# Side-chain swaps in a minibinder against a putative late competence protein

The binder covers a surface of a putative late competence protein from Bacillota where short helical stretches and loops present aromatic side chains beside acidic ones. The target sequence may represent one domain of the protein. The binder has 92 residues and meets this surface with its second and third helices.

Target sequence: MFKNFKIKKQYHCLICFKNLLEGISFQSLTFFHPYLCQQCFSQLKLANLTFSILHCSIKILYYYNDFLKTLFFQYKGCYDIELAPIFLNYHLKQLKKEFKDYVIVYPPSNDLEVKKRKFQHIKELAKPLCLPIYDVFYKTKDYKQSKMPFSFKKEIFSIIAFKKNKDLENKKILLIDDIFTSGNTIQACILLLQKNISKIKDLKILCICKTEKKVEL

Starting design: MITEEEKEEVVKEFADLQAELKREGGEKVDDEILKKELMLFKAKMKKAKSKKEAYRFLGYFMLRLFKSLAILGFPASEAHVKRAEEIVKAAN

Predicted complex (target, then binder):
């Protein structure tokens, strides 16, 4: 007696909710996205940039635009975890090959996430890479009284600190963030890793998107 | 084809659901999430081209809201989920 595997999968675009199989055209047969119809995917403005920051390679997948702004508003702001796979999916095969054997770190979240520890948006969107993920950055207000000798001012809430983790020693490290703007958060994270880890085999950065403001040739 | 009045009626159905969830969950139902979801739904409804599409949007937004609230510790009742699933089924 043979086993019948009956897999019935109904796909809809996570943005416009149309049936993904209904809109198949000749071009759609050569391109398939399991989460977005072609029309919605076309609203993601591909950047595919690679450059250096503090001598570390950084890869940017998309340019920030109104579509991505709304997508992040839904994903981060409304805790819409079903949107998580959209961000890496188009590049996933390439990213899994490029970052084989890396471990993932990500910048700290704001104070609201201490109360809502069930959801961290970078951790969730990075899961398809199937790499170890470490929570090693925090904002100093999470450790303020026991770790801070200084008086607290508004600017202290954006100070980034590193939680020592020996599992990062002698590793290839991938720092993932959502939106690259000035690069200040990314630079702070790079410097903290370099100061607090004796040997880093490699350090690379991946951002989902980049604003176009303050871009140098 | 759908009129602006018909769109407003569907938006009211979503808002009425939110009010019911707030009554059931009290402070456990995050007001900020409800506000953001309603704003997104209103924007989506501006693009609805038929009653069927409008109710498709409603059903999926209901299910999405339930998942968001469940992440924050307030899972919707079986009755609410079943109603939303029936709306999606009828609109597809």
């Amino acid at each position: 007696m043979f086993k019948n595997f009956k897999i019935k999968k109904q796909y809809h675009c996570l943005i416009c909710f149309k049936n993904l199989l209904e809109g198949i055209s000749f071009q759609s047969l050569t391109f398939f996205h399991p989460y977005l119809c072609q029309q919605c995917f076309s609203q993601l403005k591909l950047a595919n940039l690679t450059f250096s920051i503090l001598h570390c390679s950084i890869k940017i997948l998309y340019y920030y635009n109104d579509f991505l702004k709304t997508l992040f508003f839904q994903y981060k702001g409304c805790y819409d975890i079903e949107l998580a796979p959209i961000f890496l999916n188009y590049h996933l095969k390439q990213l899994k090959k490029e970052f084989k054997d890396y471990v993932i770190v990500y910048p700290p979240s704001n104070d609201l996430e201490v109360k809502k520890r069930k959801f961290q948006h970078i951790k969730e969107l990075a899961k398809p890479l199937c790499l170890p993920i470490y929570d090693v950055f925090y904002k100093t207000k999470d450790y303020k009284q026991s770790k801070m000798p200084f008086s607290f001012k508004k600017e202290i809430f954006s100070i980034i600190a590193f939680k020592k983790n020996k599992d990062l020693e002698n590793k290839k490290i991938l720092l993932i963030d959502d939106i690259f703007t000035s690069g200040n958060t990314i630079q702070a994270c790079i410097l903290l890793l370099q100061k607090n880890i004796s040997k880093i085999k490699d350090l690379k950065i991946l951002c989902i998107c980049k604003t176009e403001k303050k871009v140098e040739l | 084809m759908i009129t602006e009045e018909e769109k407003e009626e569907v938006v009211k159905e979503f808002a009425d659901l939110q009010a019911e969830l707030k009554r059931e969950g009290g402070e456990k139902v995050d007001d900020e999430i409800l506000k953001k979801e309603l704003m997104l739904f209103k924007a989506k409804m501006k693009k609805a081209k038929s009653k069927k599409e409008a109710y498709r949007f409603l059903g999926y937004f209901m299910l999405r809201l339930f998942k968001s609230l469940a992440i924050l510790g307030f899972p919707a009742s079986e009755a609410h989920v079943k109603r939303a699933e029936e709306i999606v089924k009828a609109a597809n």

All structures and binding outcomes here are computed, not measured. Each candidate carries one or more swaps in the binder and is compared with the current lead, which at first is the starting design.

## The aromatic surface around target F73 and Y79

With L72M in helix 3, the candidate comes out behind in the prediction. Leucine and methionine both rest against target Y79, while elsewhere binder K44 loses contact with target F17. The more flexible methionine may fit the ring less snugly, though the contacts give no clear cause.

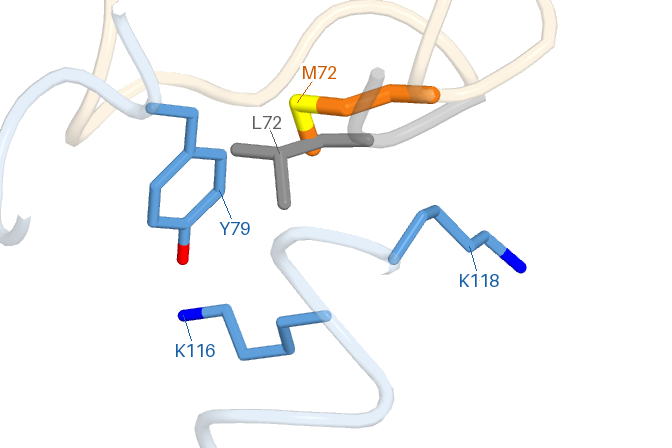
Binder L72M near target Y79, K116 and K118, with the old side chain in gray, the new one in orange and target residues in blue. Here and below, any dashes link polar atoms that lie close in one sampled model; the description keeps to bonds found in a majority of the models.

L40G, in helix 2, comes out far behind in the prediction. Leucine lies against target F73 and Q74, whereas glycine only grazes F73. Binder K36 also loses its hydrogen bond to the target G77 backbone, and binder K44 leaves target F17. Removing the side chain probably leaves a gap, and glycine tends to weaken helices.

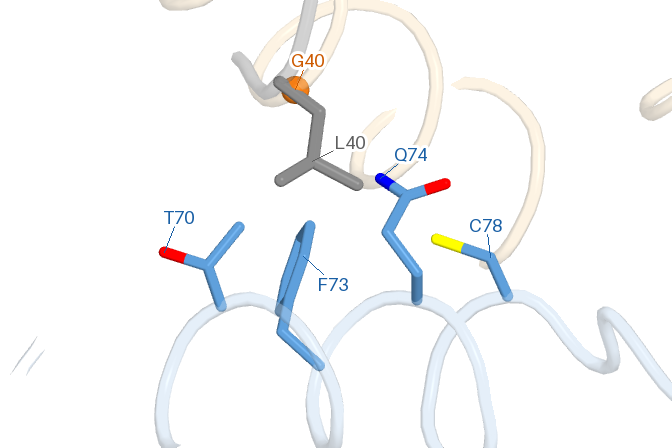
Binder L40G near target T70, F73, Q74 and C78.

The prediction puts I71M, in helix 3, far behind. Isoleucine sits against target Y79 and I81, but methionine reaches target F119 instead, and the contact between binder K44 and target F17 again disappears. A compact, branched side chain appears to suit this spot better than a long one.

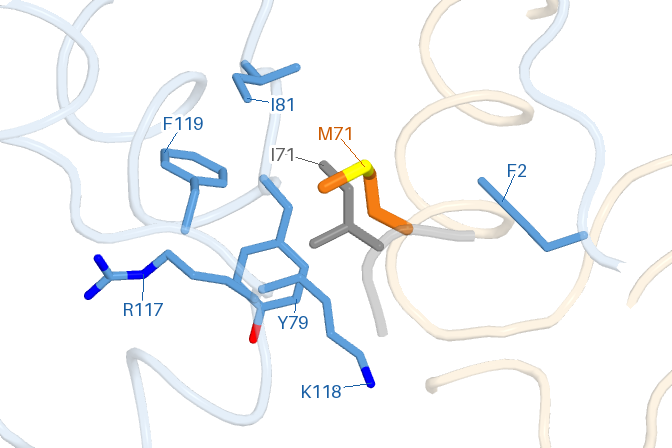
Binder I71M near target Y79, I81 and F119.

## Target E82 and the surface around C78

K67Y, also in helix 3, comes out far behind in the prediction. Lysine lies along target E82 and forms a salt bridge with it, a charge pairing that neutral tyrosine cannot make. The candidate has no reliable binding pose, so the role of the lost charge is an inference.

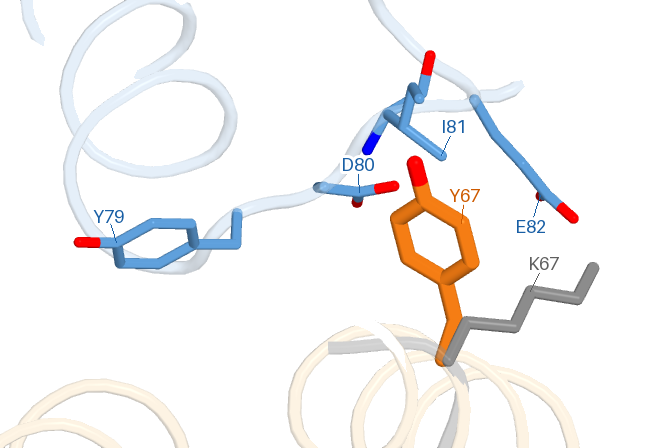
Binder K67Y, overlaid on the earlier design's pose, near target D80, I81 and E82.

A candidate combining D30R, L40K and R56Q lands far behind in the prediction. In the current lead, loop residue D30 has no stable target contact, L40 touches target F73 and Q74, and R56 in helix 3 touches target F17. No dependable pose emerges after the swaps. A charge in place of the greasy L40 is a plausible cost, but the effects cannot be separated.

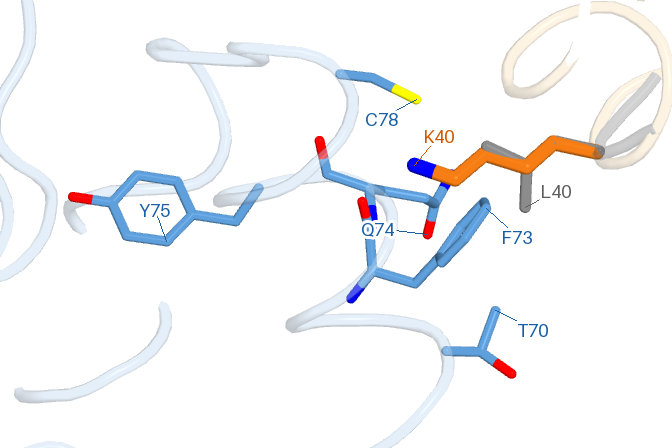
Binder L40K, overlaid on the earlier design's pose, near target F73, Q74 and C78.

I33L, in helix 2, comes out ahead in the prediction and is carried forward. Both side chains contact target C78 and Y79, and binder K36 no longer lies against target G77. These contacts do not explain the gain, although leucine generally favors a helix more than isoleucine does.

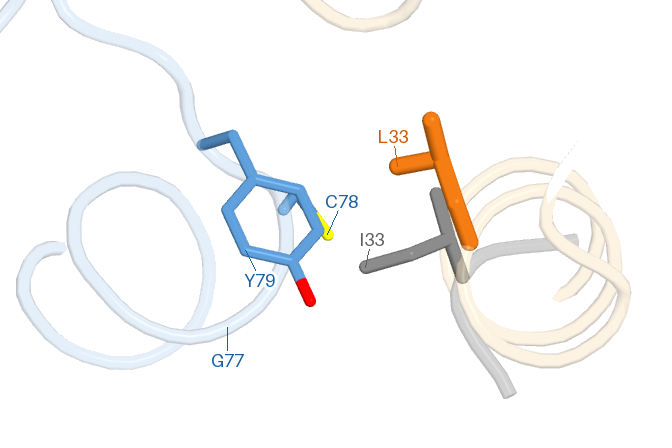
Binder I33L near target G77, C78 and Y79.

## The target H12 to F17 loop and the interface margins

Together, D30N, Y60P and F66I come out far behind in the prediction. In the current lead, binder D30 now forms a salt bridge with target K116, Y60 in helix 3 covers target H12 and F17, and F66 in the same helix has no lasting target contact. The candidate's placement is uncertain. Proline may disrupt helix 3, but the lost charge or altered internal packing could also contribute.

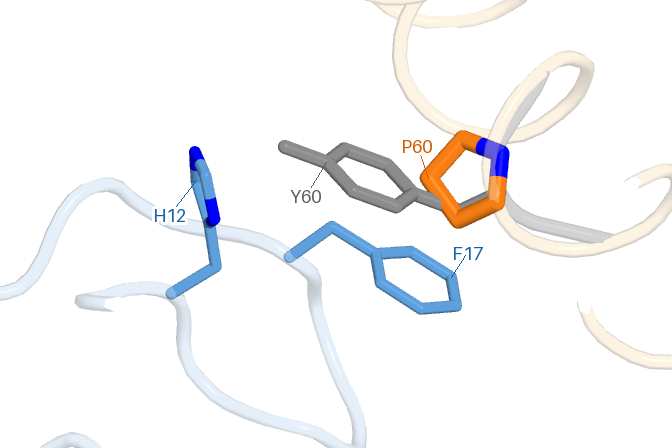
Binder Y60P, overlaid on the earlier design's pose, near target H12 and F17.

Y60M alone also falls far behind in the prediction. Methionine keeps the contacts with target H12 and F17, and binder D30 gains a hydrogen bond to target Y79. The contacts thus leave the loss unexplained, but tyrosine's flat ring may suit these aromatic neighbors in a way a flexible chain cannot.

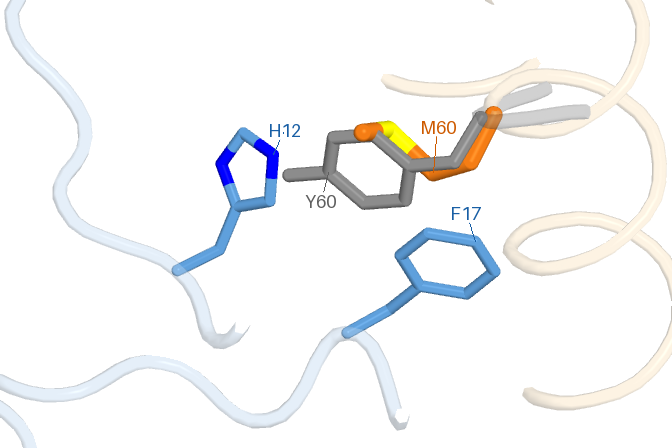
Binder Y60M near target H12 and F17.

For R64Y, in helix 3, the prediction places the candidate far behind. Arginine rests on target D80 and forms a salt bridge with it. Tyrosine instead touches target I7 and F17 and hydrogen-bonds to target H12. The binder shifts, and its K67 no longer lies along target E82. The new contacts apparently cannot replace a charge pair that helps position the helix.

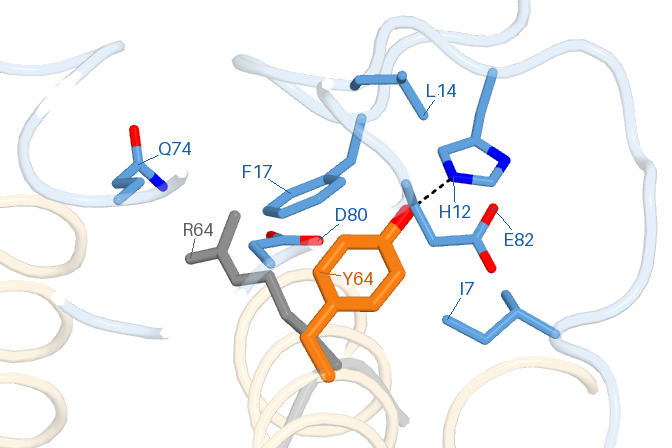
Binder R64Y near target I7, H12, F17 and D80.

E78D, in helix 4, comes out about level in the prediction and is not kept. Neither acidic side chain holds a contact with the target, so shortening it probably matters little.

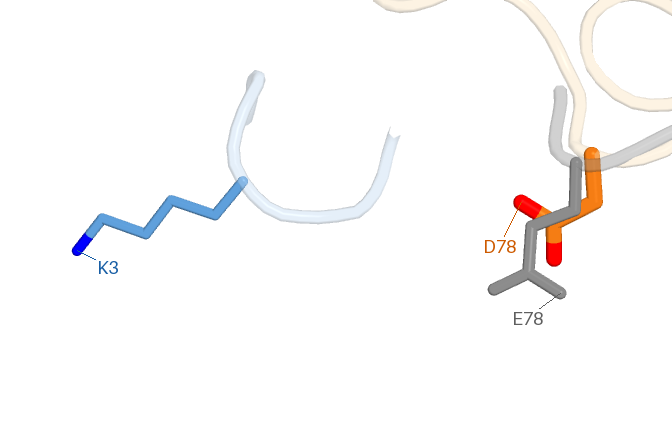
Binder E78D near target K3.

With K44L in helix 2, the candidate comes out ahead in the prediction and becomes the current lead. Lysine hydrogen-bonds to the backbone of target I15, whereas leucine settles against target F17. Nonpolar contact with this ring seems to be worth more than the hydrogen bond, and it avoids placing a charge beside a greasy loop.

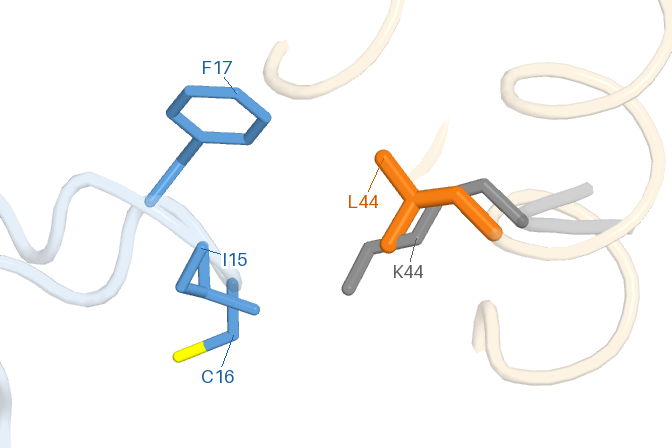
Binder K44L near target I15, C16 and F17.

## Helices 2 and 3 across target F17 and F73 to E82

K67Y, now added to the design carrying L33 and L44, again comes out far behind in the prediction. The swap removes the lysine that pairs with target E82, and no trustworthy pose results. The earlier gains do not appear to compensate for that loss.

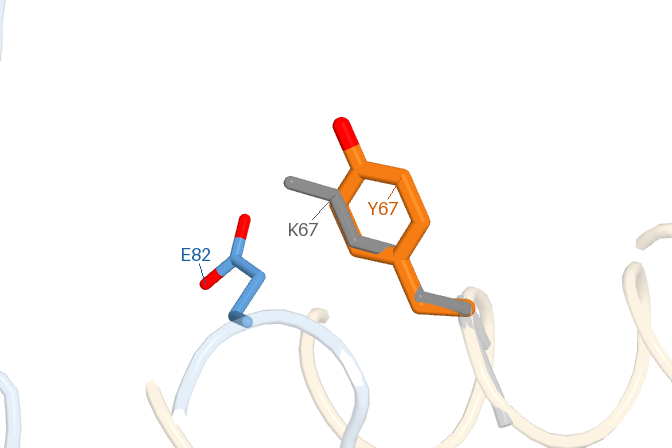
Binder K67Y, overlaid on the earlier design's pose, near target E82.

The combination of L44M, F57M and K67N ends up far behind in the prediction. Both methionines touch target F17, as L44 and the helix 3 residue F57 do in the current lead. Asparagine, shorter than lysine and uncharged, loses target E82 and finds no stable partner. This agrees with the K67Y results, though the methionines may share the cost.

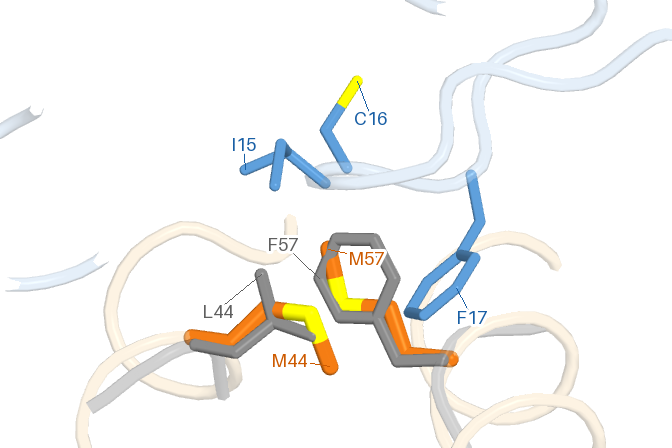
Binder L44M and F57M near target I15, C16 and F17.

E37W in helix 2, with F61Y and S68A in helix 3, comes out ahead in the prediction, and all three swaps enter the current lead. Glutamate 37 touches target C78. Tryptophan keeps that contact, hydrogen-bonds to the C78 backbone and extends to target D80. Y61 stays against target F17, as phenylalanine does, and adds a hydrogen bond to target Q74. A68 trades serine's hydrogen bonds to the target C78 and Y79 backbone for nonpolar contact with Y79.

Elsewhere, binder L40 gains contact with target C78, while binder K36 loses its hydrogen bond to the target G77 backbone. Fuller coverage and one less negative charge near target D80 may help, but no swap can be credited individually.

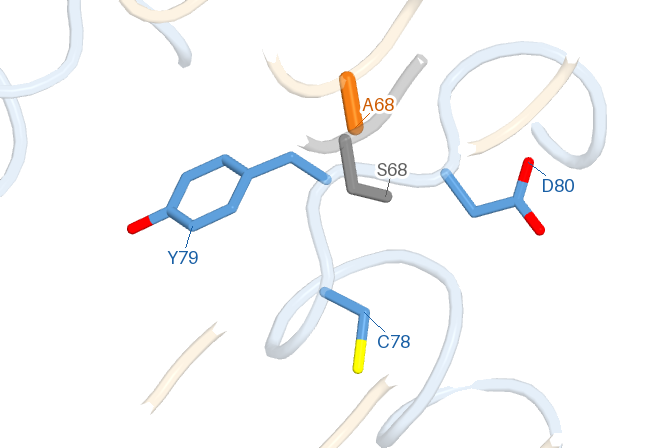
Binder S68A near target C78, Y79 and D80.

The prediction leaves a candidate with Y61K, K67Y and A68M far behind. The swaps remove a ring contacting target F17 and Q74, replace the lysine contacting target I81 and E82, and add bulk beside target Y79. The pose is too uncertain to assign new contacts. K67Y is costly alone in earlier designs, so this result says little about the other swaps.

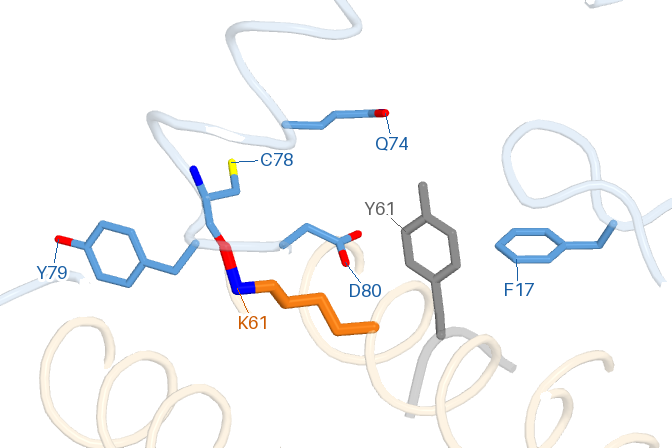
Binder Y61K, overlaid on the earlier design's pose, near target F17 and Q74.

M39F, in helix 2, comes out roughly even in the prediction and is not adopted. Methionine lies against target F73, which phenylalanine only brushes, while binder L72 picks up contact with target K115. Close contact at position 39 may therefore be dispensable.

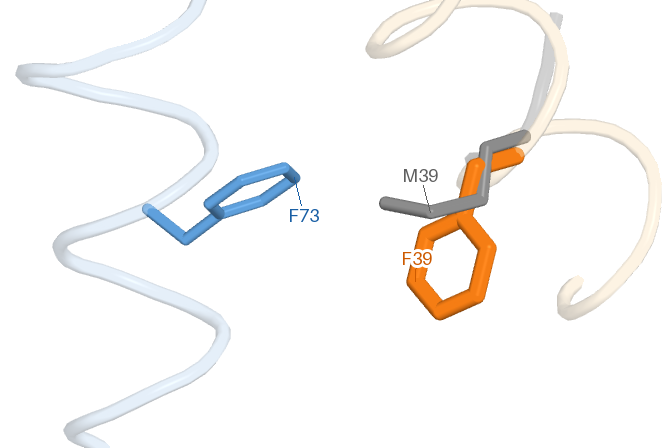
Binder M39F near target F73.

## The final design and the target's preferences

The best design overall carries I33L, E37W, K44L, F61Y and S68A. It comes out far ahead of the starting design in the prediction, with a confidently modelled interface.

Final design: MITEEEKEEVVKEFADLQAELKREGGEKVDDELLKKWLMLFKALMKKAKSKKEAYRFLGYYMLRLFKALAILGFPASEAHVKRAEEIVKAAN

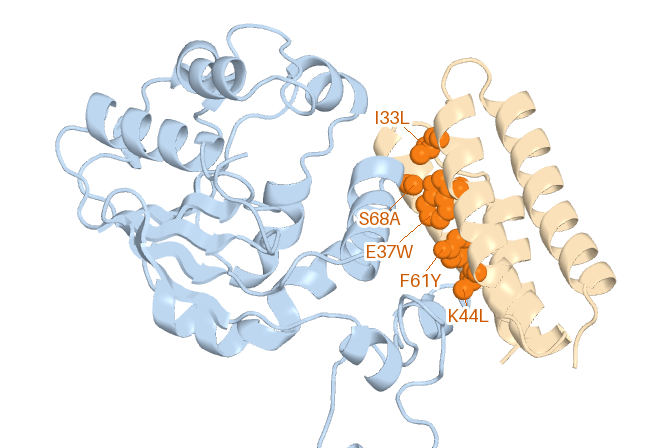
The final complex, with the target in pale blue, the binder in pale orange and side chains that differ from the start as orange spheres.

The predictions favor positive side chains opposite the target's acidic residues, with binder R64 at target D80 and binder K67 at target E82. Around target F17 they favor nonpolar and aromatic packing, notably from binder L44 and Y60, whose ring also meets target H12. Binder R56, F57 and Y61 complete that cluster.

Along the target stretch from F73 to I81, the predictions favor hydrophobic side chains of particular shapes: leucine at binder positions 33, 40 and 72, and isoleucine at 71. Binder W37, Y61 and A68 are supported only as a set, while positions 39 and 78 tolerate the swaps tried.

The predictions argue against neutralizing binder position 64 or 67, stripping the side chain from 40, or placing methionine at 60, 71 or 72, even where it appears to touch the same target residues.